Antibody Fv mutations at a helical site on ribosomal protein uL22

The target was uL22, a protein of the large ribosomal subunit, from a Patescibacteria-group bacterium. The sequence used may be only one domain of it.

Target sequence: MEIIALSKSVRIAPRKVRLVADAIRKLSVQTALDSLSNVNKRSAGPLEKTLKSAIANAKNNSKVSFESLAIKSIDILEAPSYKRYHASTKGRVHPYKRRGSHIRIILTDNKSQISNLKSQISSKEPNVQNSNDRKESK

The site was mostly helical, with a largely polar stretch from Gln30 to Asn38, another from Glu48 to Asn60, and nearby loop residues including Phe66 and Glu67.

Starting Fv: VH: EVQLQQSGAELVKPGASVKLSCTASGFNLKDRQIHWVKQRPEQGLEWIGRIFPRIGYIKYDPKFQGKATITADTSSNTAYLQLSSLTSEDTAVYYCARGYLLDYWGQGTTLTVSS VL: DIVLTQSQKFMSTSVGDRVSVTCKASQNVDNDLAWYQQKPGQSPKALIYSASSRYSGVPDRFTGSGSGTDFTLTISNVQSEDLAEYFCQQYDSTLLTFGGGTKLEIK

Folding the sequences together gives this model.
């Protein structure tokens, strides 16, 4: 079972968000949440908020308790650029574009994770998405 | 089994310092936040601060800045709260609690500051 | 600081009744609100996280509701062991704050 939370159009470049995401991808949900509240980076806030949303969704929608959760993936997707302008003392504007991000966090139940691993032993390899996320994170 | 075992009751004189301990079992203290909370009968619960030993991060409520010092020793799986320049206002029960959500609490340590 | 106000400091009820404990935040805290139960002589026990999510082992008769600034812990079919003080707590800010508490007495 997968529990999904998405934060769209976060006004932080994907590369900056991925640096924080990589630091927590391999952690338990509990340790990741504990870590994010102590990180002094702009992108920690949006990741923390997305993770909290996923945790709330797990109980509200899927009846999975906080104690049973595991991180399946954290995906940082490029969002459409947004315009910014430099203020100038000469009264002119200098348009430029800033990159944005979508943050998608997928959680799973530890029991569902164990059940999926048993099924994968008989038919296919462990979740390749998690391995690719680790490589993508660095 | 998760446990947070706190040190025993303390009776101390004003102006002294005291160091309270909170020893974790059933989990690695290094990987979790530990919070300290003060409780006085008519004042309720007051958050003092937290430590995340994995990265050595510590945060205090401004009201306790200079009063409280939070440390941890990961080799003994123990967190500490040191209180300095004790006054009667420091008489309280002090709890340690685990995690971002404060999902588990120790049994509390009673501190009495009395001349 | 985000102030949490529990307007009723003391409530009295009977076994089998339904009671509601309220908590009002001085500003929006989304659903970053927890509820704790403290029985006499004991440490607080976590009941609810994310405004409405019960921890494992918490009876179904405990229901959290609300979001933003107004939150409620409802205890249905009150049992004698529910004699306790109940606290709300917000974790929307990096400076955590607690409500003043509501003492529930069972006749």
């Amino acid at each position: 079972m997968e529990i999904i939370a998405l934060s769209k159009s976060v006004r932080i470049a994907p590369r900056k968000v991925r640096l924080v995401a990589d630091a927590i991808r391999k952690l338990s949900v509990q340790t990741a949440l504990d870590s994010l509240s102590n990180v002094n980076k702009r992108s920690a806030g949006p990741l923390e908020k997305t993770l909290k949303s996923a945790i709330a969704n797990a109980k509200n929608n899927s009846k999975v308790s906080f104690e049973s959760l595991a991180i399946k993936s954290i995906d940082i997707l490029e969002a459409p650029s947004y315009k910014r302008y430099h203020a100038s003392t000469k009264g002119r504007v200098h348009p430029y574009k800033r990159r944005g991000s979508h943050i998608r966090i997928i959680l799973t139940d530890n029991k569902s994770q164990i059940s999926n691993l048993k099924s994968q032993i008989s038919s296919k390899e462990p979740n390749v998405q998690n391995s690719n996320d680790r490589k993508e994170s660095k | 089994e998760v446990q947070l075992q706190q040190s025993g009751a303390e009776l101390v004189k004003p102006g002294a310092s005291v160091k309270l301990s909170c020893t974790a079992s059933g989990f690695n203290l290094k990987d979790r936040q530990i919070h300290w909370v003060k409780q006085r009968p008519e004042q309720g619960l007051e958050w003092i601060g937290r430590i995340f030993p994995r990265i050595g991060y510590i945060k205090y409520d401004p009201k306790f800045q200079g009063k409280a010092t939070i440390t941890a020793d990961t080799s003994s799986n123990t967190a500490y709260l040191q209180l300095s320049s004790l006054t009667s206002e420091d008489t309280a029960v002090y709890y340690c609690a685990r995690g971002y959500l404060l999902d588990y609490w120790g049994q509390g340590t009673t501190l009495t500051v009395s001349s | 600081d985000i102030v949490l106000t529990q307007s009723q400091k003391f409530m009295s009820t009977s076994v089998g009744d339904r009671v509601s404990v309220t908590c009002k935040a001085s500003q929006n805290v989304d659903n970053d609100l927890a509820w704790y139960q403290q029985k006499p002589g004991q440490s607080p026990k976590a009941l609810i996280y994310s405004a409405s999510s019960r921890y494992s082992g918490v009876p179904d008769r405990f229901t959290g509701s609300g979001s933003g600034t107004d939150f409620t812990l409802t205890i249905s079919n009150v049992q004698s062991e529910d004699l306790a003080e109940y606290f709300c707590q917000q974790y929307d800010s990096t400076l955590l704050t607690f409500g003043g508490g509501t003492k529930l007495e069972i006749k």

Binder residues are labelled HC (heavy chain) or LC (light chain), and unlabelled residues belong to the target. Numbering is sequential along each chain. All structures and effects on binding came from computational prediction, with nothing measured. Each variant was built on the running best and compared with it.

1. HC L101M left predicted affinity about the same. Methionine lay against Phe66 just as the CDR-H3 leucine had, so exchanging one aliphatic side chain for another added no contact. The starting design remained the running best.

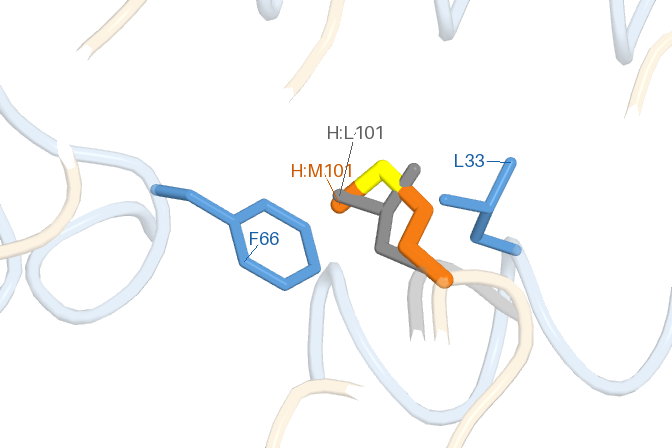
HC L101M beside target Leu33 and Phe66, with the old side chain gray, the new one orange and target residues blue. Only one of the repeated predictions is pictured each time, with dashes for its possible hydrogen bonds; the text goes by what most predictions agree on, which may be fewer bonds.

2. HC Q33N outperformed the start in silico and became the running best. In CDR-H1, glutamine had hydrogen bonded to Ser37 and the Asp34 backbone. Asparagine, one methylene shorter, bonded to the side chains of Asp34, Ser37 and Asn38 while keeping its own backbone bond to Asp34. The shorter amide probably fitted this polar cluster better, although the pose also shifted. LC Ser50 met Ala56, LC Ser53 and LC Arg54 lost contacts with Lys59, and HC Asp103 moved near the like-charged Glu67.

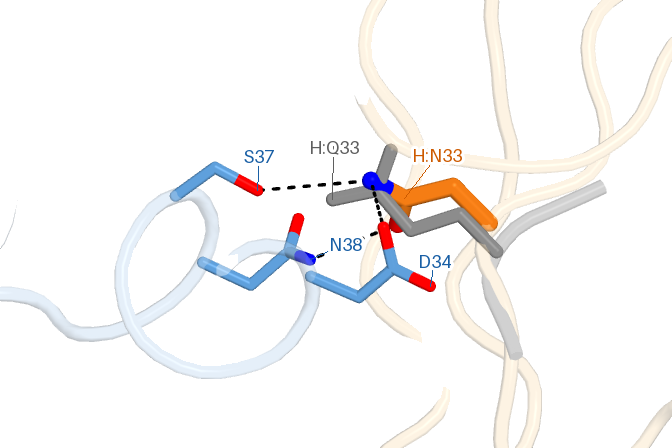
HC Q33N with target Asp34, Ser37 and Asn38.

3. With HC N33H, predicted affinity was far lower, and the mutation was dropped. Histidine still bonded to Asp34 and Asn38, but the Ser37 bond and the binder's backbone bond to Asp34 at this position disappeared. HC Arg50 also let go of Asn38. The bulkier ring seems to have disturbed the surrounding network.

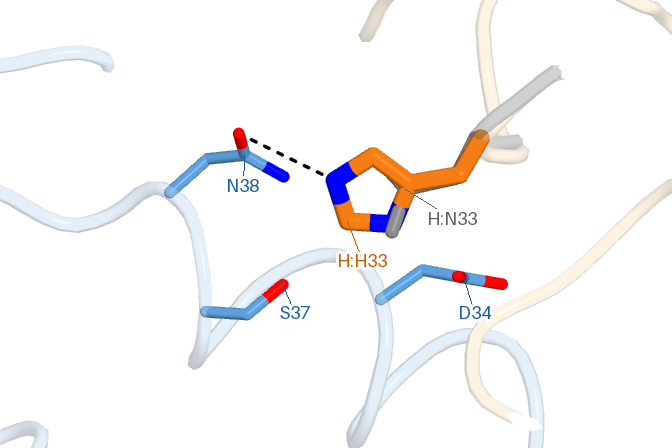
HC N33H with target Asp34, Ser37 and Asn38, the old binder laid onto the new pose.

4. HC R32N underperformed in silico and was not kept. This CDR-H1 arginine had rested against Gln30 and formed a salt bridge with Asp34, whereas the short, neutral asparagine only grazed them. Losing both reach and charge was the likely cost, and relief of the HC Asp103 approach to Glu67 did not make up for it.

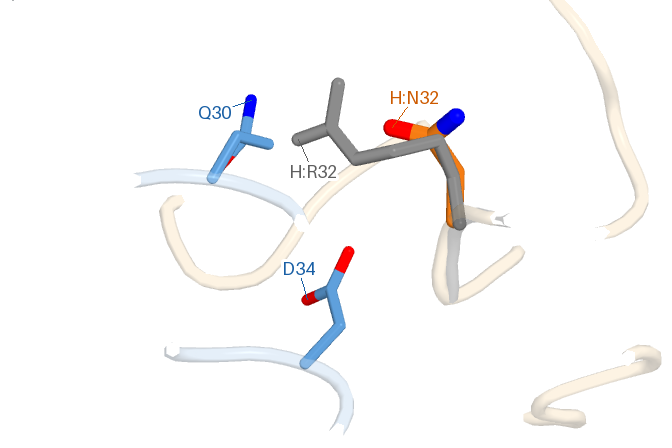
HC R32N with target Gln30 and Asp34, the old binder laid onto the new pose.

5. The pair HC R50L/LC Y49R gave much lower predicted affinity and was discarded. HC Arg50, in CDR-H2, had bonded to Asn38 and the Ser37 backbone, which a leucine side chain cannot do. On the light-chain framework, arginine kept the tyrosine's contact with Phe66 but lost Ile55, and LC Ser50 left Ala56. The missing hydrogen bonds were a plausible cause, but neither mutation was tested alone.

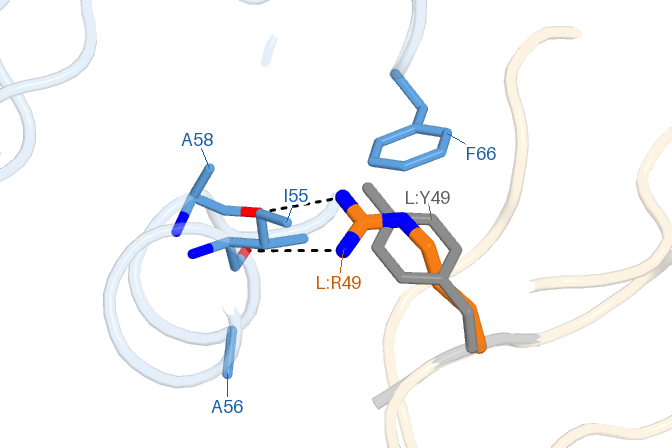
LC Y49R with target Ile55, Ala56, Ala58 and Phe66.

6. LC D92K made no real difference in silico, so the running best stood. The CDR-L3 aspartate had only brushed Lys52, and lysine found no lasting partner. The position was probably too peripheral for even a charge reversal to matter.

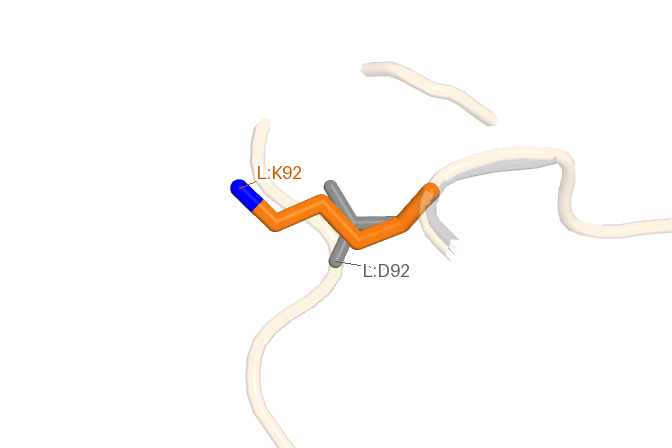
LC D92K, the old binder laid onto the new pose, with no target residue near enough to draw.

7. Predicted affinity held level with LC D30E, which was not kept. The CDR-L1 aspartate had been marginally in touch with Lys49. Despite its extra length, glutamate made no stable contact, let alone a salt bridge.

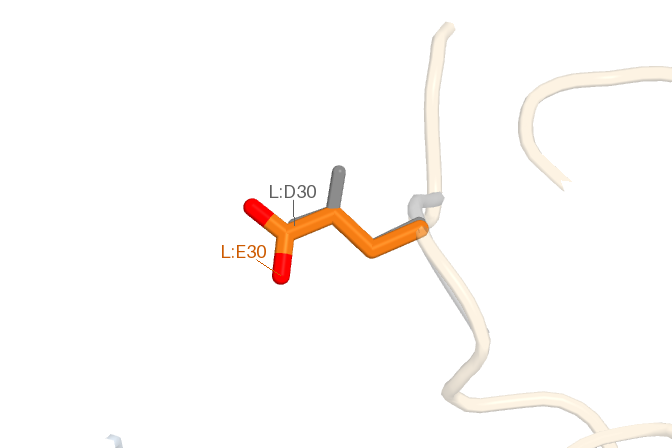
LC D30E, the old binder laid onto the new pose, with no target residue within drawing range.

8. HC L101Y raised predicted affinity and became the running best. Leucine had contacted only Phe66, while tyrosine covered Leu33 as well. Since methionine had reached only Phe66 too, the broad ring probably helped by spanning both hydrophobic residues. Elsewhere, HC Asp31 settled against Thr31 and LC Arg54 regained its backbone bond to Lys59, while light-chain packing on Lys52, Ile55 and Ala56 loosened.

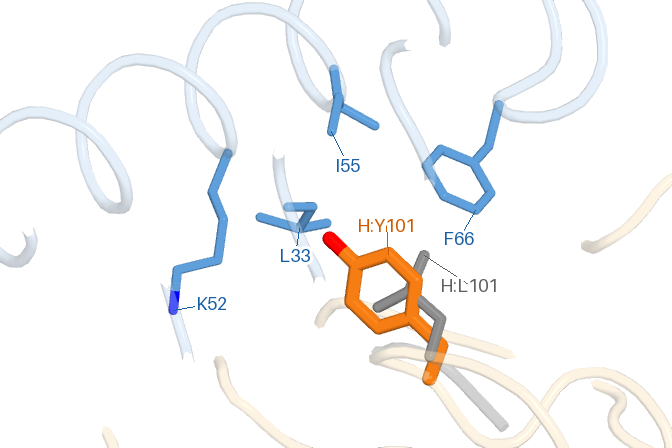
HC L101Y with target Leu33, Lys52, Ile55 and Phe66.

9. HC N33H, now alongside HC Tyr101, underperformed the running best in silico and was dropped. This time histidine kept bonds to Ser37 and Asn38, but its side chain engaged the backbone of Asp34 instead of the carboxylate. Retaining more of the network may explain why the penalty was smaller than before.

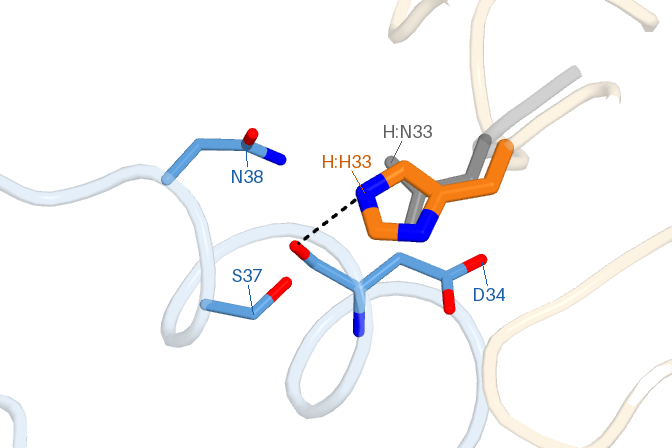
HC N33H with target Asp34, Ser37 and Asn38.

10. LC Y49F performed on a par with the running best in silico and was not adopted. Phenylalanine preserved the Phe66 contact and recovered Ile55. The tyrosine hydroxyl appeared dispensable, and the extra packing brought no clear gain.

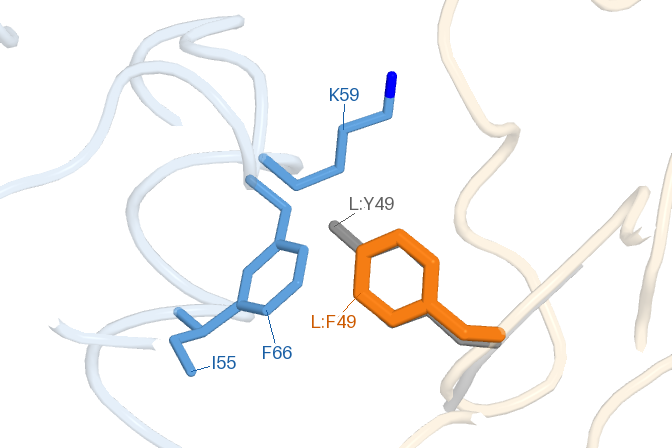
LC Y49F with target Ile55, Lys59 and Phe66.

11. Predicted affinity fell sharply with HC N33R, so asparagine stayed. Arginine might look like a natural partner for Asp34, but it formed no salt bridge and bonded only to that residue's backbone and to Ser37. The Asn38 bond and this position's own backbone bond to Asp34 were lost, as was the packing of HC Tyr100 on Glu48. Arginine was probably too long for the space.

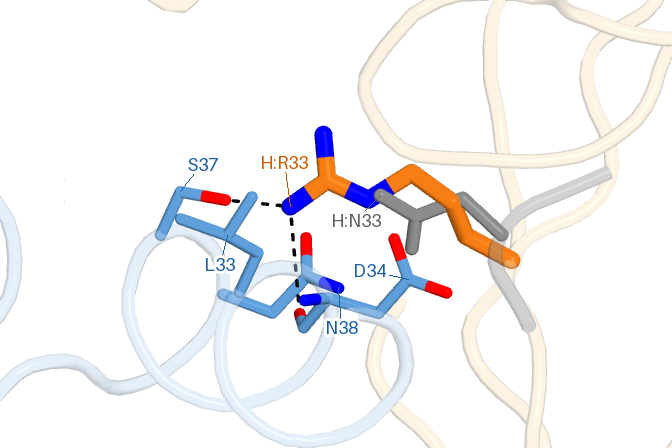
HC N33R with target Leu33, Asp34, Ser37 and Asn38.

12. LC D32N left predicted affinity essentially unchanged and was not carried forward. In CDR-L1, a salt bridge to Lys52 became a neutral hydrogen bond to the same residue. A polar partner seemed to be enough for this lysine.

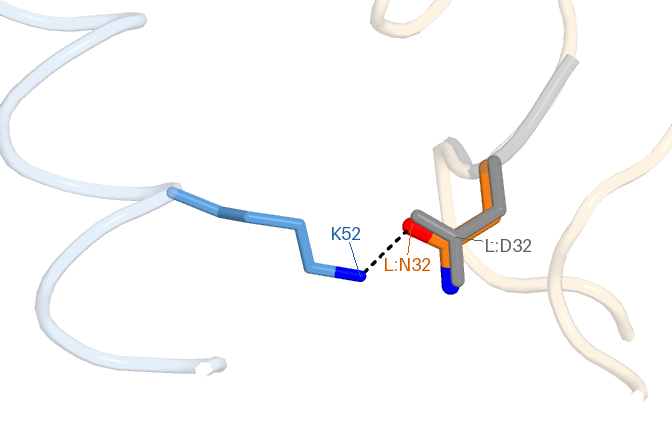
LC D32N with target Lys52.

13. HC Y57V/LC S53L outperformed the running best in silico, and both mutations were kept. In CDR-H2, valine maintained the tyrosine's contact with Asn38 using a much smaller side chain. In CDR-L2, serine had scarcely reached Lys59, whereas leucine lay against both Ala56 and Lys59. A methyl group and the aliphatic stem of a lysine offer a good surface for leucine, but the gain could only be assigned to the pair.

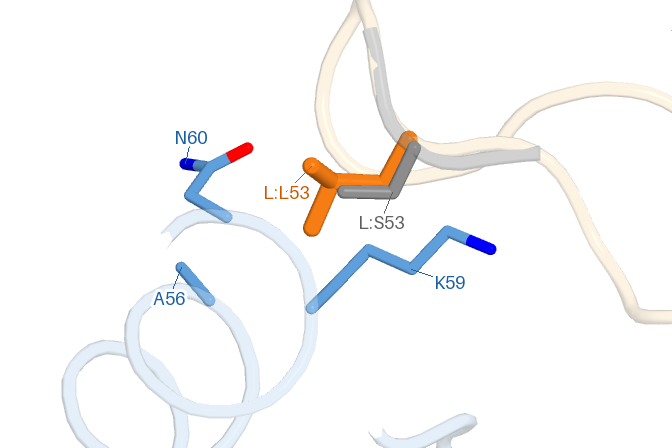
LC S53L with target Ala56, Lys59 and Asn60.

14. For HC D31N/I55L, predicted affinity was about the same, and neither mutation was kept. HC position 31 bonded to Thr31 through its backbone, so the bond survived the swap, and asparagine added some packing there. HC Leu55 rested on Asn38 just as isoleucine had.

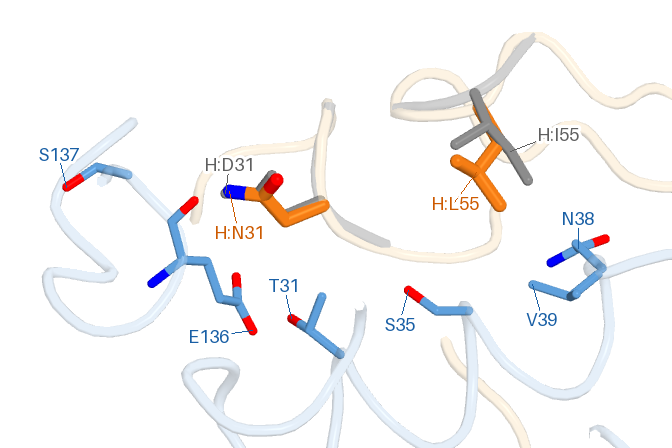
HC D31N/I55L with target residues including Thr31, Ser35, Asn38 and Val39, the old binder laid onto the new pose.

15. LC Y49K roughly matched the running best in silico and was set aside. By now the tyrosine only skimmed Ile55, Lys59 and Phe66, and lysine lay against Phe66. Tolerance of a positive charge here hinted that HC R50L was the more damaging half of variant 5, though both the residue and the background differed.

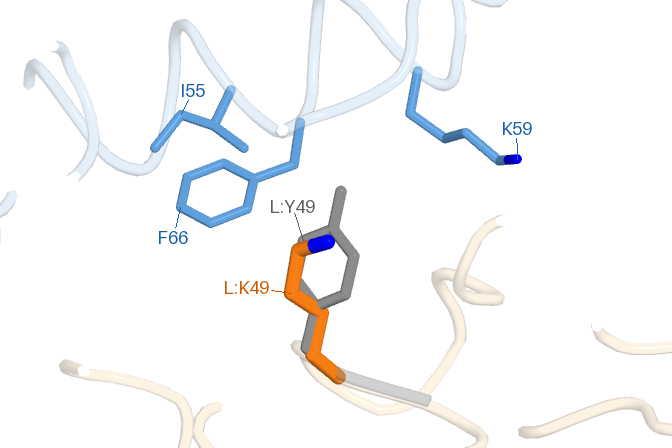
LC Y49K with target Ile55, Lys59 and Phe66.

16. LC S56D had no appreciable effect on predicted affinity, and serine was retained. This CDR-L2 position exchanged a hydrogen bond to Glu67 for one to Ser65, apparently an even trade.

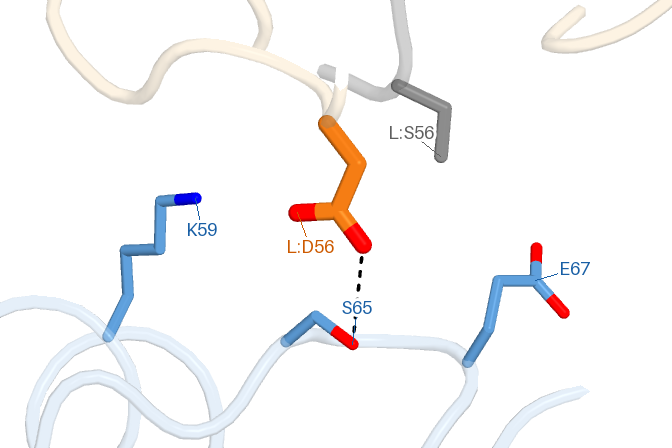
LC S56D with target Lys59, Ser65 and Glu67.

17. HC F52I/LC L53Y underperformed badly in silico and was rejected. LC Tyr53 kept Ala56 and Lys59 and added packing and a hydrogen bond to Asn60. However, HC Phe52 in CDR-H2 had covered Asp34, Ser35 and Asn38, and isoleucine reached only Asn38. HC Asn33 switched from the Asp34 side chain to its backbone, HC Arg50 lost the Ser37 backbone, and HC Ile55 left Asn38, though HC Arg54 gained Leu27. The ring may have been supporting the polar network, but the two mutations were not separated.

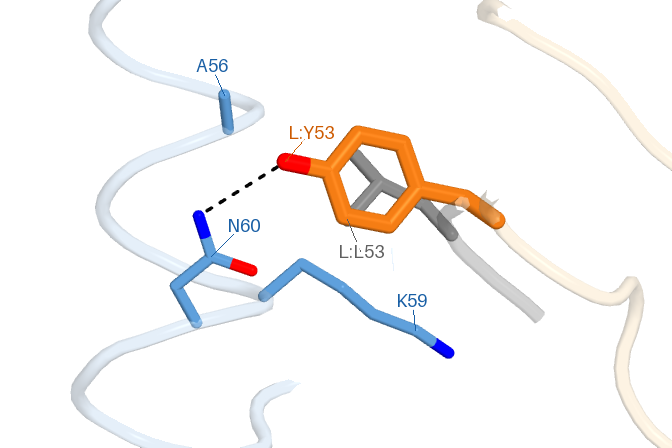
LC L53Y with target Ala56, Lys59 and Asn60.

The best design overall was variant 13, carrying HC Q33N/Y57V/L101Y and LC S53L. Its predicted affinity was far higher than that of the start, and its interface was modelled with confidence.

Final Fv: VH: EVQLQQSGAELVKPGASVKLSCTASGFNLKDRNIHWVKQRPEQGLEWIGRIFPRIGVIKYDPKFQGKATITADTSSNTAYLQLSSLTSEDTAVYYCARGYYLDYWGQGTTLTVSS VL: DIVLTQSQKFMSTSVGDRVSVTCKASQNVDNDLAWYQQKPGQSPKALIYSASLRYSGVPDRFTGSGSGTDFTLTISNVQSEDLAEYFCQQYDSTLLTFGGGTKLEIK

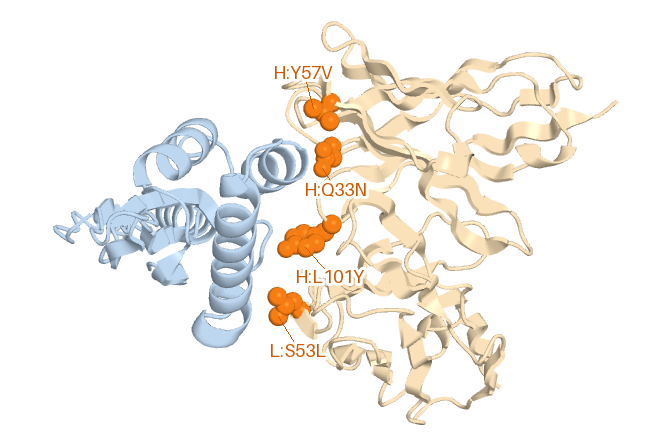
The final complex, with the target pale blue, the binder pale orange and side chains that differ from the start as orange spheres.

The predictions favored a precise polar fit around Asp34, Ser37 and Asn38. That meant a short amide at HC 33, where asparagine beat glutamine, histidine and arginine, and a long cation at HC 32 to pair with Asp34. HC Arg50 and HC Phe52 looked worth preserving, though each was only replaced within a pair. HC Tyr100 was never mutated but lay across Leu33, Ser37, Glu48 and Lys52, bonding to the last two.

On the more hydrophobic surface, the models favored an aromatic ring at HC 101 spanning Leu33 and Phe66. They also favored leucine at LC 53, against Ala56 and Lys59, in combination with valine at HC 57. LC 30, 32, 49, 56 and 92 tolerated single mutations without gaining from them. The changes to avoid, by these predictions, were bulk at HC 33, a short neutral residue at HC 32, and combinations that stripped hydrogen bonds or aromatic cover from the Asp34 to Asn38 stretch.